Design review of a minibinder against a bacterial tetrahydrofolate dehydrogenase/cyclohydrolase

A lone tryptophan, set in a loop beside a helical stretch rich in leucine and isoleucine, is the most distinctive residue of this site. The target is a bacterial protein annotated as a tetrahydrofolate dehydrogenase/cyclohydrolase, NAD(P)-binding-like domain protein. All structures and outcomes described here were computed, and none was measured in a laboratory.

Target sequence: MAKKIIVVGASSGIGKELATLLLEQGHTVTLVARRDKELKSISASFNSSGKTNAFVIKHDVTNFDQTEAAFQKAVKSMKGLDEIYYASGIMHNIKPDEFDVEKDISMLNTNLLGCVAWLNPAANLFQNQKSGKIIGISSIAGDRGRRGNPVYNTSKAGMNTYLEALRNRLAVLGVQILTVKPGFIDTAMTKGMKGLFWLISAKEAAEIILKAADSGKENIYVPARWGLVGLIIRCIPSFIFKRLSI

Starting binder sequence: QSDREQLLEFVEKLLEVAEEYIEENGDDDEEIRRQFKQFKALLLIVKAIAESDDFDEIVEAFFGDDDDQ

Folding the sequences together gives this model.
């Protein structure tokens, strides 16, 4: 059945692949990203004379004052909303002895505050219509504070907690919330990194995510084998964990 | 190096670090010994899964979202 879907962070990575697959399945999709060039390229492939399947909104998720208007524009253009994906995210490189407030705040603004700003109006709409799906693209990095990027971990842990709180409010109203925790995905974010475990393509990740959303899952790791690593990481005693360089 | 081999290497390294810590520090702290015992039990379970010929099936059963049934 054709659905009406918002994809935030649709210009690259997992978000781009999600949007492309959803459009290929015949859904109506509003594509949201800071730069609209990539979005217009995607939408041109799926729009024809007299039929618009892809709508484009240029919006930087860190412009919180503009989010409500962008959300309402998307809903108006599609004449409703069934699902929203939050796939915007950034990860700055942080050196082992580096503390950089500007990089840290930048990650919080995009990964956490932008998520709250986009998903709050969707959650409000869905609680009133007693239907809908919210899919948040988080990370295994949110499972624990690690030495490599403390604030990136913080941003994703905050997102996980927020999505769980939404689920506990809204599940009884027929609204579904999916928390997605990828490991390493082959995107611009991971280019040049060494020692990556179980790297998969952004398209493969998107296929897994869409299948999970369709089956009503609440939490997944991508790919599923990261669930074993996530379990281990959450359970490592602190006296061991602080000695590890992970 | 396969996925299960990478997991086994990770688990063995964690066991090594944990065993060294407990050997040096474990005599006088019941809470550390308790946490070590619990963590070691988890690591042995994961090691058994990683050594199983059914690794992929077990992972899909616990963490997969395959819904073929």
């Amino acid at each position: 059945m054709a659905k009406k879907i918002i994809v935030v962070g649709a210009s690259s990575g997992i978000g781009k692949e999600l949007a492309t697959l959803l459009l290929e399945q015949g859904h109506t999709v509003t594509l949201v990203a800071r730069r609209d060039k990539e979005l217009k390229s995607i939408s041109a492939s799926f729009n024809s004379s007299g039929k618009t399947n892809a709508f484009v909104i240029k919006h930087d998720v860190t412009n919180f004052d503009q989010t409500e208007a962008a959300f309402q524009k998307a809903v108006k253009s599609m004449k409703g909303l069934d699902e929203i994906y939050y796939a915007s995210g950034i990860m700055h490189n942080i050196k082992p002895d580096e503390f950089d407030v500007e990089k840290d705040i930048s990650m919080l603004n995009t990964n956490l505050l932008g998520c709250v700003a986009w998903l709050n109006p969707a959650a409000n709409l869905f609680q009133n219509q007693k239907s809908g799906k919210i899919i948040g693209i988080s990370s295994i990095a949110g499972d624990r504070g690690r030495r490599g990027n403390p604030v990136y971990n913080t941003s994703k842990a905050g997102m996980n907690t927020y999505l769980e709180a939404l689920r506990n409010r809204l599940a009884v109203l027929g609204v579904q919330i999916l928390t997605v925790k990828p490991g390493f995905i082959d995107t611009a974010m991971t280019k040049g990194m060494k020692g990556l475990f179980w790297l998969i393509s952004a398209k493969e990740a998107a296929e897994i995510i869409l299948k999970a959303a369709d089956s009503g899952k609440e939490n997944i790791y991508v790919p599923a084998r990261w669930g074993l690593v996530g379990l281990i990481i959450r359970c490592i005693p602190s006296f061991i964990f602080k000695r590890l360089s992970i | 190096q396969s996925d299960r081999e990478q997991l086994l290497e990770f688990v063995e390294k964690l066991l090594e670090v944990a065993e060294e810590y407990i050997e040096e520090n474990g005599d006088d702290d019941e809470e550390i010994r308790r946490q070590f015992k619990q963590f070691k039990a988890l690591l042995l379970i994961v090691k058994a899964i990683a050594e199983s010929d059914d690794f992929d099936e077990i992972v899909e059963a616990f963490f997969g979202d395959d819904d073929d049934q």

The binder had 69 residues, so every higher number below belongs to the target. Its first helix ran from the tryptophan, W198, to the target's F239 and R243. Its second lay along the target from L228 to F239, and its third covered A224 to L228 before ending in an acidic tail near K211. A script chose the mutations, making each variant from the best design so far, called the parent.

The first variant carried Y21I, in helix 1, where the tyrosine had rested against the target's F239 and R243. Predicted affinity rose, and the variant became the parent. The isoleucine kept both neighbors and added I240, although the binder's Q35 lost contact with F239. A compact, branched side chain probably fitted this hydrophobic patch better than the long phenol.

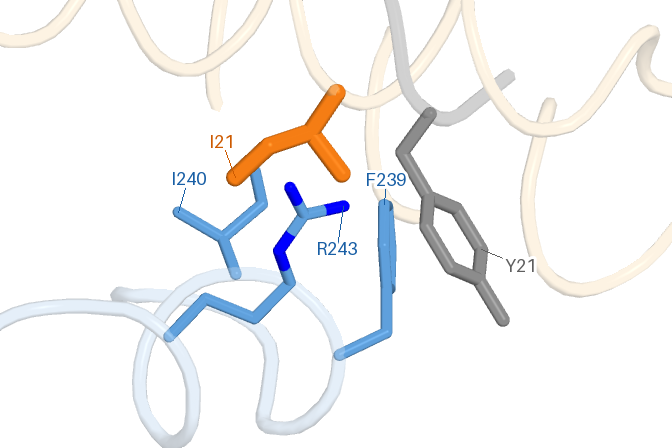
Binder mutation Y21I beside F239, I240 and R243, with the old side chain in gray, the new one in orange and target residues in blue. Throughout, dashed lines are the polar contacts of just the one model drawn; the description keeps to bonds found in a majority of the models.

The next variant combined the reversion I21Y with V59I and F63Y in helix 3. I21 had touched the target's F239, I240 and R243, V59 had met A224 and R225, and F63 had covered A224, G227 and L228. Predicted affinity fell, so the parent stayed. I59 added L228 and Y63 kept the same partners, while Y21 gave up I240. Undoing the earlier gain was a plausible cause, though the helix 3 mutations may have contributed.

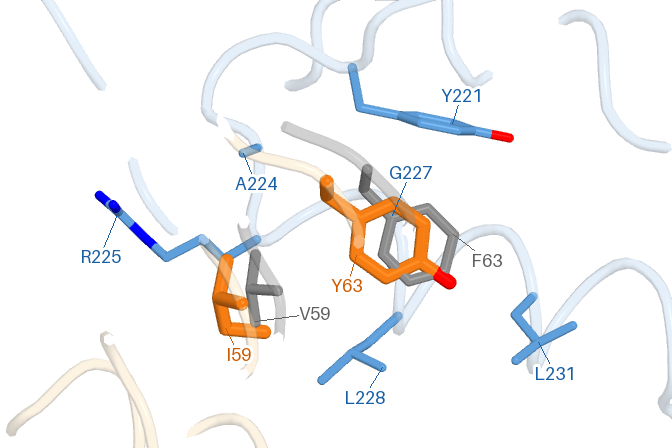
F63Y and V59I with target residues Y221, A224, R225, G227, L228 and L231.

F10M, I21T, F39Y and L42H were then made together. F10 had lain against the target's V229 and I232, and I21 against the F239 patch. In helix 2, F39 had contacted I232, C235, I236, P237 and I240, and L42 had contacted L231 and C235. The result was a steep fall in predicted affinity, and the variant was dropped. It could not be placed reliably on the target. Adding polar groups to a greasy face was the likely problem, but no single mutation could be blamed.

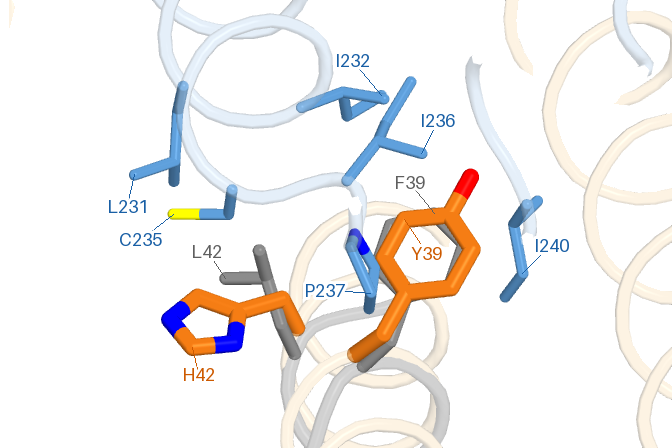
F39Y and L42H with target residues L231, I232, C235, I236, P237 and I240.

V46D changed a helix 2 valine that had sat on the target's I232. This mutation alone made predicted affinity fall sharply, and it was discarded. No dependable binding arrangement emerged. Aspartate at this position would probably have had to shed its water and bury a charge against hydrocarbon, with nothing to compensate.

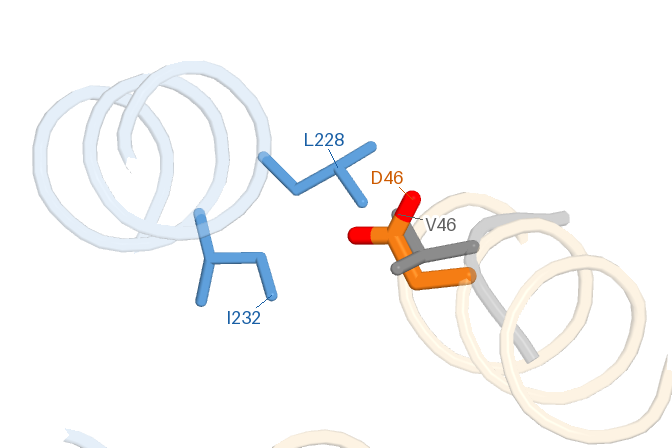
V46D with target residues L228 and I232.

N25G removed a helix 1 side chain that had only grazed the target's F239. Predicted affinity held about level, and the parent was retained. The glycine made no lasting target contact, suggesting that the asparagine had contributed little.

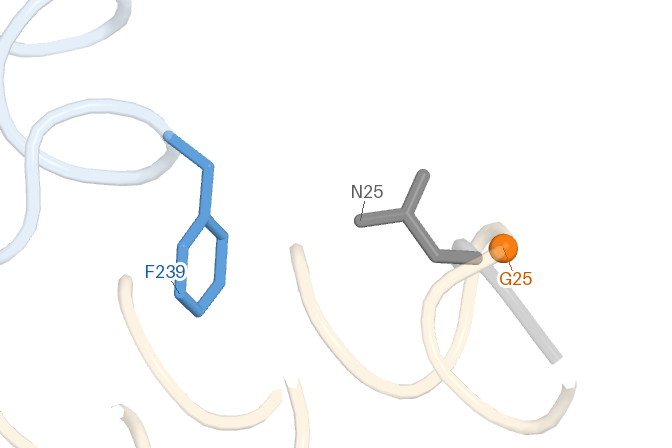
N25G with target residue F239.

Q6N, L14V and E24A all altered helix 1. Q6 had brushed the target's L196, F197 and W198, L14 had leaned on L244, and E24 had formed a salt bridge with R243. Predicted affinity fell a long way, and none of the three was kept. N6 settled against F197, but V14 only skimmed I236, and A24 had no stable partner. Losing the L244 contact, the salt bridge or both could have accounted for the fall.

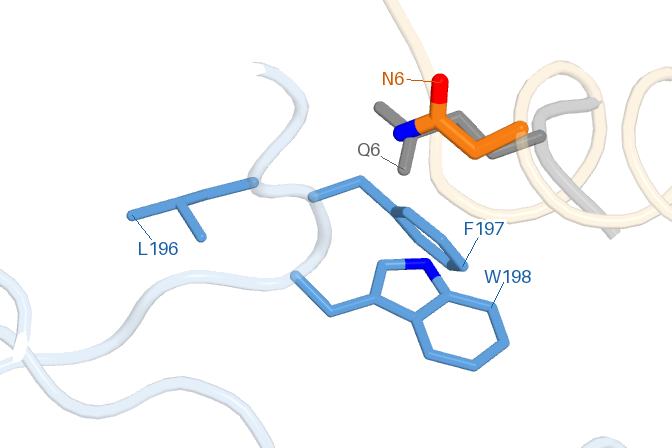
Q6N with target residues L196, F197 and W198.

L42P replaced the helix 2 leucine lying against the target's L231 and C235. A large fall in predicted affinity followed, leaving the parent in place. The modelled complex was too uncertain to show contacts. Proline lacks the backbone hydrogen that a helix interior needs for its hydrogen bonds, so it probably distorted the helix at the center of the interface.

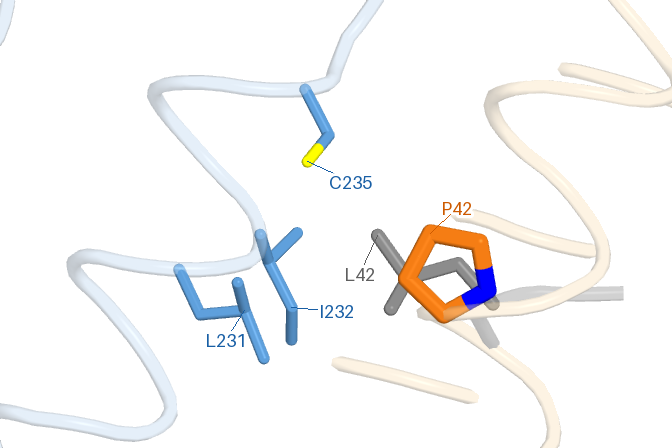
L42P with target residues L231, I232 and C235.

Another variant joined D3P, A48E and D66G. D3 had nestled against the target's W198 and R225, with a hydrogen bond to the first and a salt bridge to the second. A48 had no regular partner, and D66 had just reached K211. Predicted affinity was essentially unchanged, and the variant was not adopted. P3 lost the salt bridge but kept both neighbors, with a backbone hydrogen bond to W198. E48 stayed clear of the target, and G66 brushed S215 and K217. Proline was probably tolerated here because the first turn of a helix does not need that backbone hydrogen.

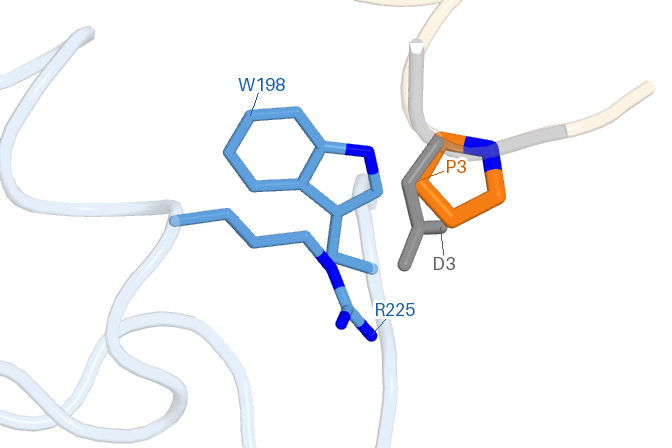
D3P with target residues W198 and R225.

I32K exchanged a helix 2 isoleucine that had touched the target's F239. Predicted affinity rose, and K32 was carried forward. The lysine still lay against F239, while the binder's F39 lost its contact with I240. These contacts did not explain the gain. One possibility is that lysine suited a partly exposed position on a very acidic binder.

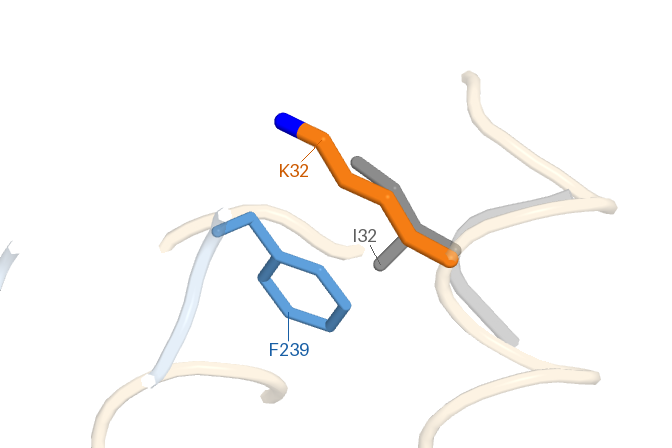
I32K with target residue F239.

D3P then returned alongside L42V and D65V. D3 had made its polar and packing contacts with the target's W198 and R225, L42 had met L231 and C235, and D65 had touched A212. With these three, predicted affinity rose, giving a new parent. P3 and V42 kept the same neighbors, though the polar bonds at position 3 were gone, and V65 reached K211 as well as A212. Elsewhere the binder's Q6 gained a hydrogen bond to W198, its V46 reached L228, and its F63 formed a backbone-to-backbone hydrogen bond with Y221. The binder may have seated itself more closely, but the credit could not be divided.

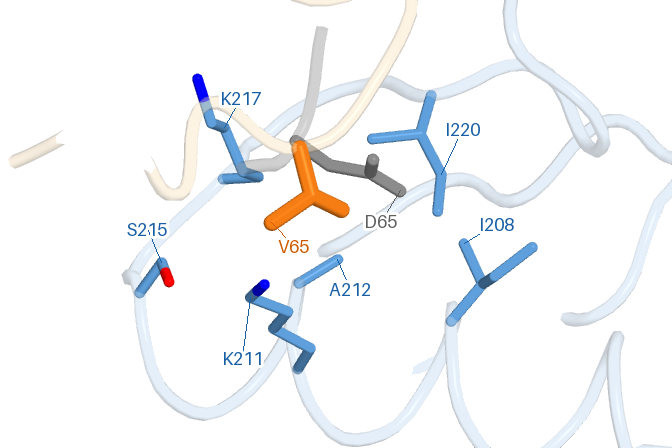
D65V with target residues I208, K211, A212, S215, K217 and I220.

F10L, K32E, I49L and F63H came as a set. In this parent, F10 had contacted the target's M193, L196 and I232, K32 had met F239, I49 had met L228, and F63 had spanned Y221, A224, G227 and L228. Predicted affinity fell heavily, and the set was rejected. L10 touched only V229, E32 stayed on F239, and L49 scarcely reached L228. H63 kept Y221, backbone bond included, and G227, but lost A224 and L228. The binder's V46 and V59 also left L228 as its F62 moved onto it, and its L14 left L244. Thinner hydrophobic coverage was the likely cause, though the charge reversal may also have mattered.

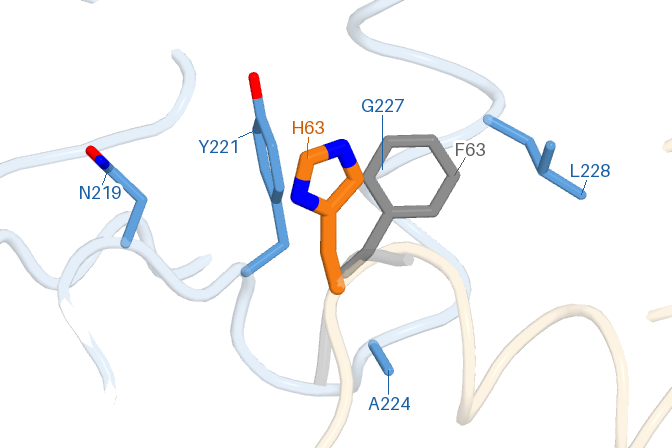
F63H with target residues N219, Y221, A224, G227 and L228.

L7Y enlarged a helix 1 residue that had sat against the target's W198 and L228. Predicted affinity fell, and leucine was retained. The tyrosine kept both contacts and added V229, but the binder's L14 came away from L244. The larger ring may have shifted the helix, gaining a nearby contact at the expense of a distant one.

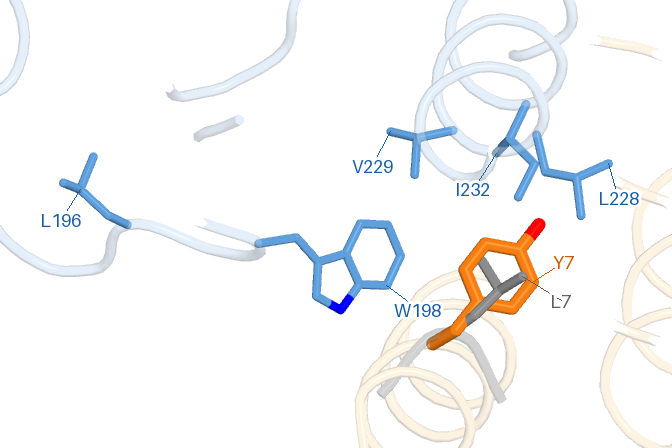
L7Y with target residues L196, W198, L228, V229 and I232.

I22L, N25Y, V59T and D66G were tried together. I22 had rested on the target's F239 and V59 on A224, R225 and L228, while N25 had grazed R243 and D66 had grazed K217. There was a rise in predicted affinity, and all four passed into the parent. L22 and T59 kept the same partners, G66 lightly touched K211, and the binder's E60 gained A224. Y25 now lay against R243, whose salt bridge with the binder's E24 disappeared. An aromatic ring can pack well along an arginine and may have helped, but no variant isolated it.

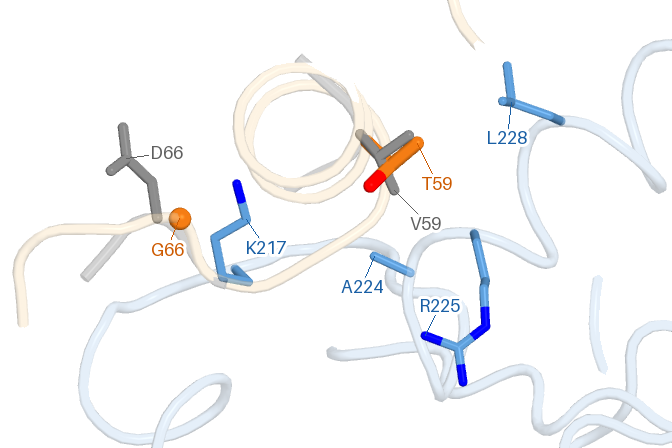
V59T and D66G with target residues K217, A224, R225 and L228.

P3Y, L7F, K13Y and L14T changed the contact face of helix 1. P3 had touched the target's W198 and R225, L7 had touched W198 and L228, K13 had met M193, and L14 had met L244. Predicted affinity fell, and the parent stood. Y3 kept its neighbors and made a backbone hydrogen bond to W198, and F7 added V229 and I232, but Y13 and T14 had no persistent contacts. The binder's V17 took up L244 and its D68 formed a salt bridge with K211, while its I49 lost L228. As with L7Y, a ring at position 7 coincided with position 14 disengaging, which may have outweighed the new contacts.

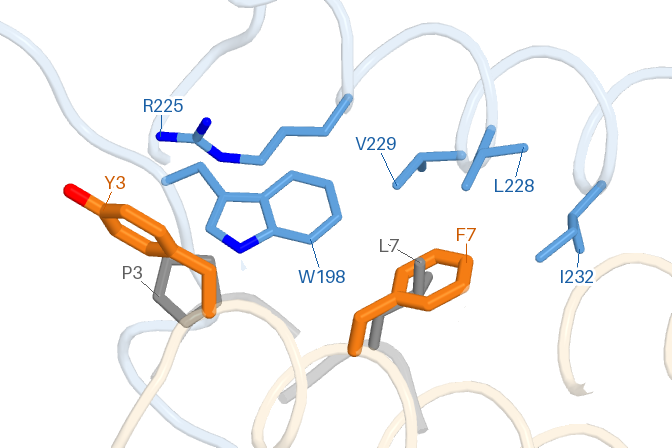
L7F and P3Y with target residues W198, R225, L228, V229 and I232.

A48E was made on its own, at a helix 2 position with no consistent target contact. Predicted affinity stayed about the same, and alanine was kept. The glutamate found no partner either, probably because it faced solvent.

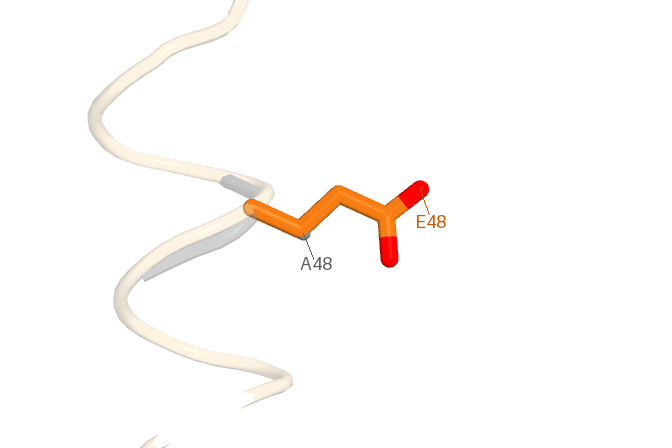
A48E on the binder, with no target residue close enough to be drawn.

The best design overall carried D3P, Y21I, I22L, N25Y, I32K, L42V, V59T, D65V and D66G. Its predicted affinity had risen far above that of the starting binder, and its interface was modelled with confidence.

Final binder sequence: QSPREQLLEFVEKLLEVAEEILEEYGDDDEEKRRQFKQFKAVLLIVKAIAESDDFDEITEAFFGVGDDQ

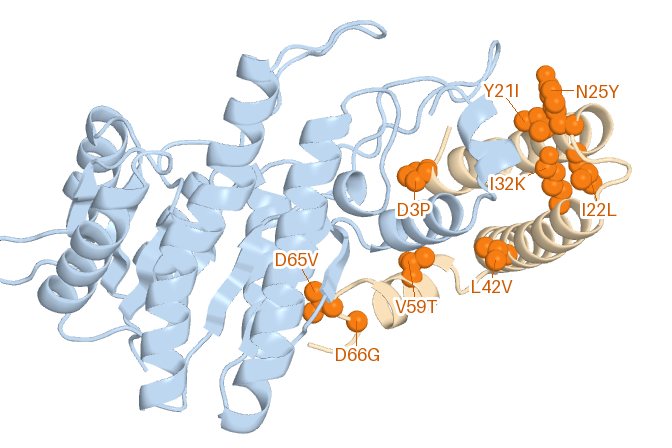
The whole final complex, with the target in pale blue, the binder in pale orange and the side chains that differ from the start as orange spheres.

Taken together, the predictions favored an unbroken hydrophobic face over the target's L228, L231, I232 and C235. The binder supplied it through F10, F39, L43, V46, I49 and F63, with leucine or valine at 42, although several of these were changed only in groups and L43 never was. Near the target's W198, leucine was preferred to tyrosine at binder position 7, and proline was acceptable at 3. Every variant in which position 14 was seen to leave the target's L244 had lower predicted affinity, which argued for keeping leucine there.

Around the target's F239, I240 and R243, the predictions favored isoleucine over tyrosine at binder position 21 and lysine over isoleucine at 32, the only gains traced to single mutations. Tyrosine at 25 and a less acidic tail belonged to favorable combinations, and the salt bridges from binder positions 3 and 24 could be given up in that company. The predictions argued against a charge at 46, a proline within helix 2, and combinations that made the central hydrophobic face smaller or more polar.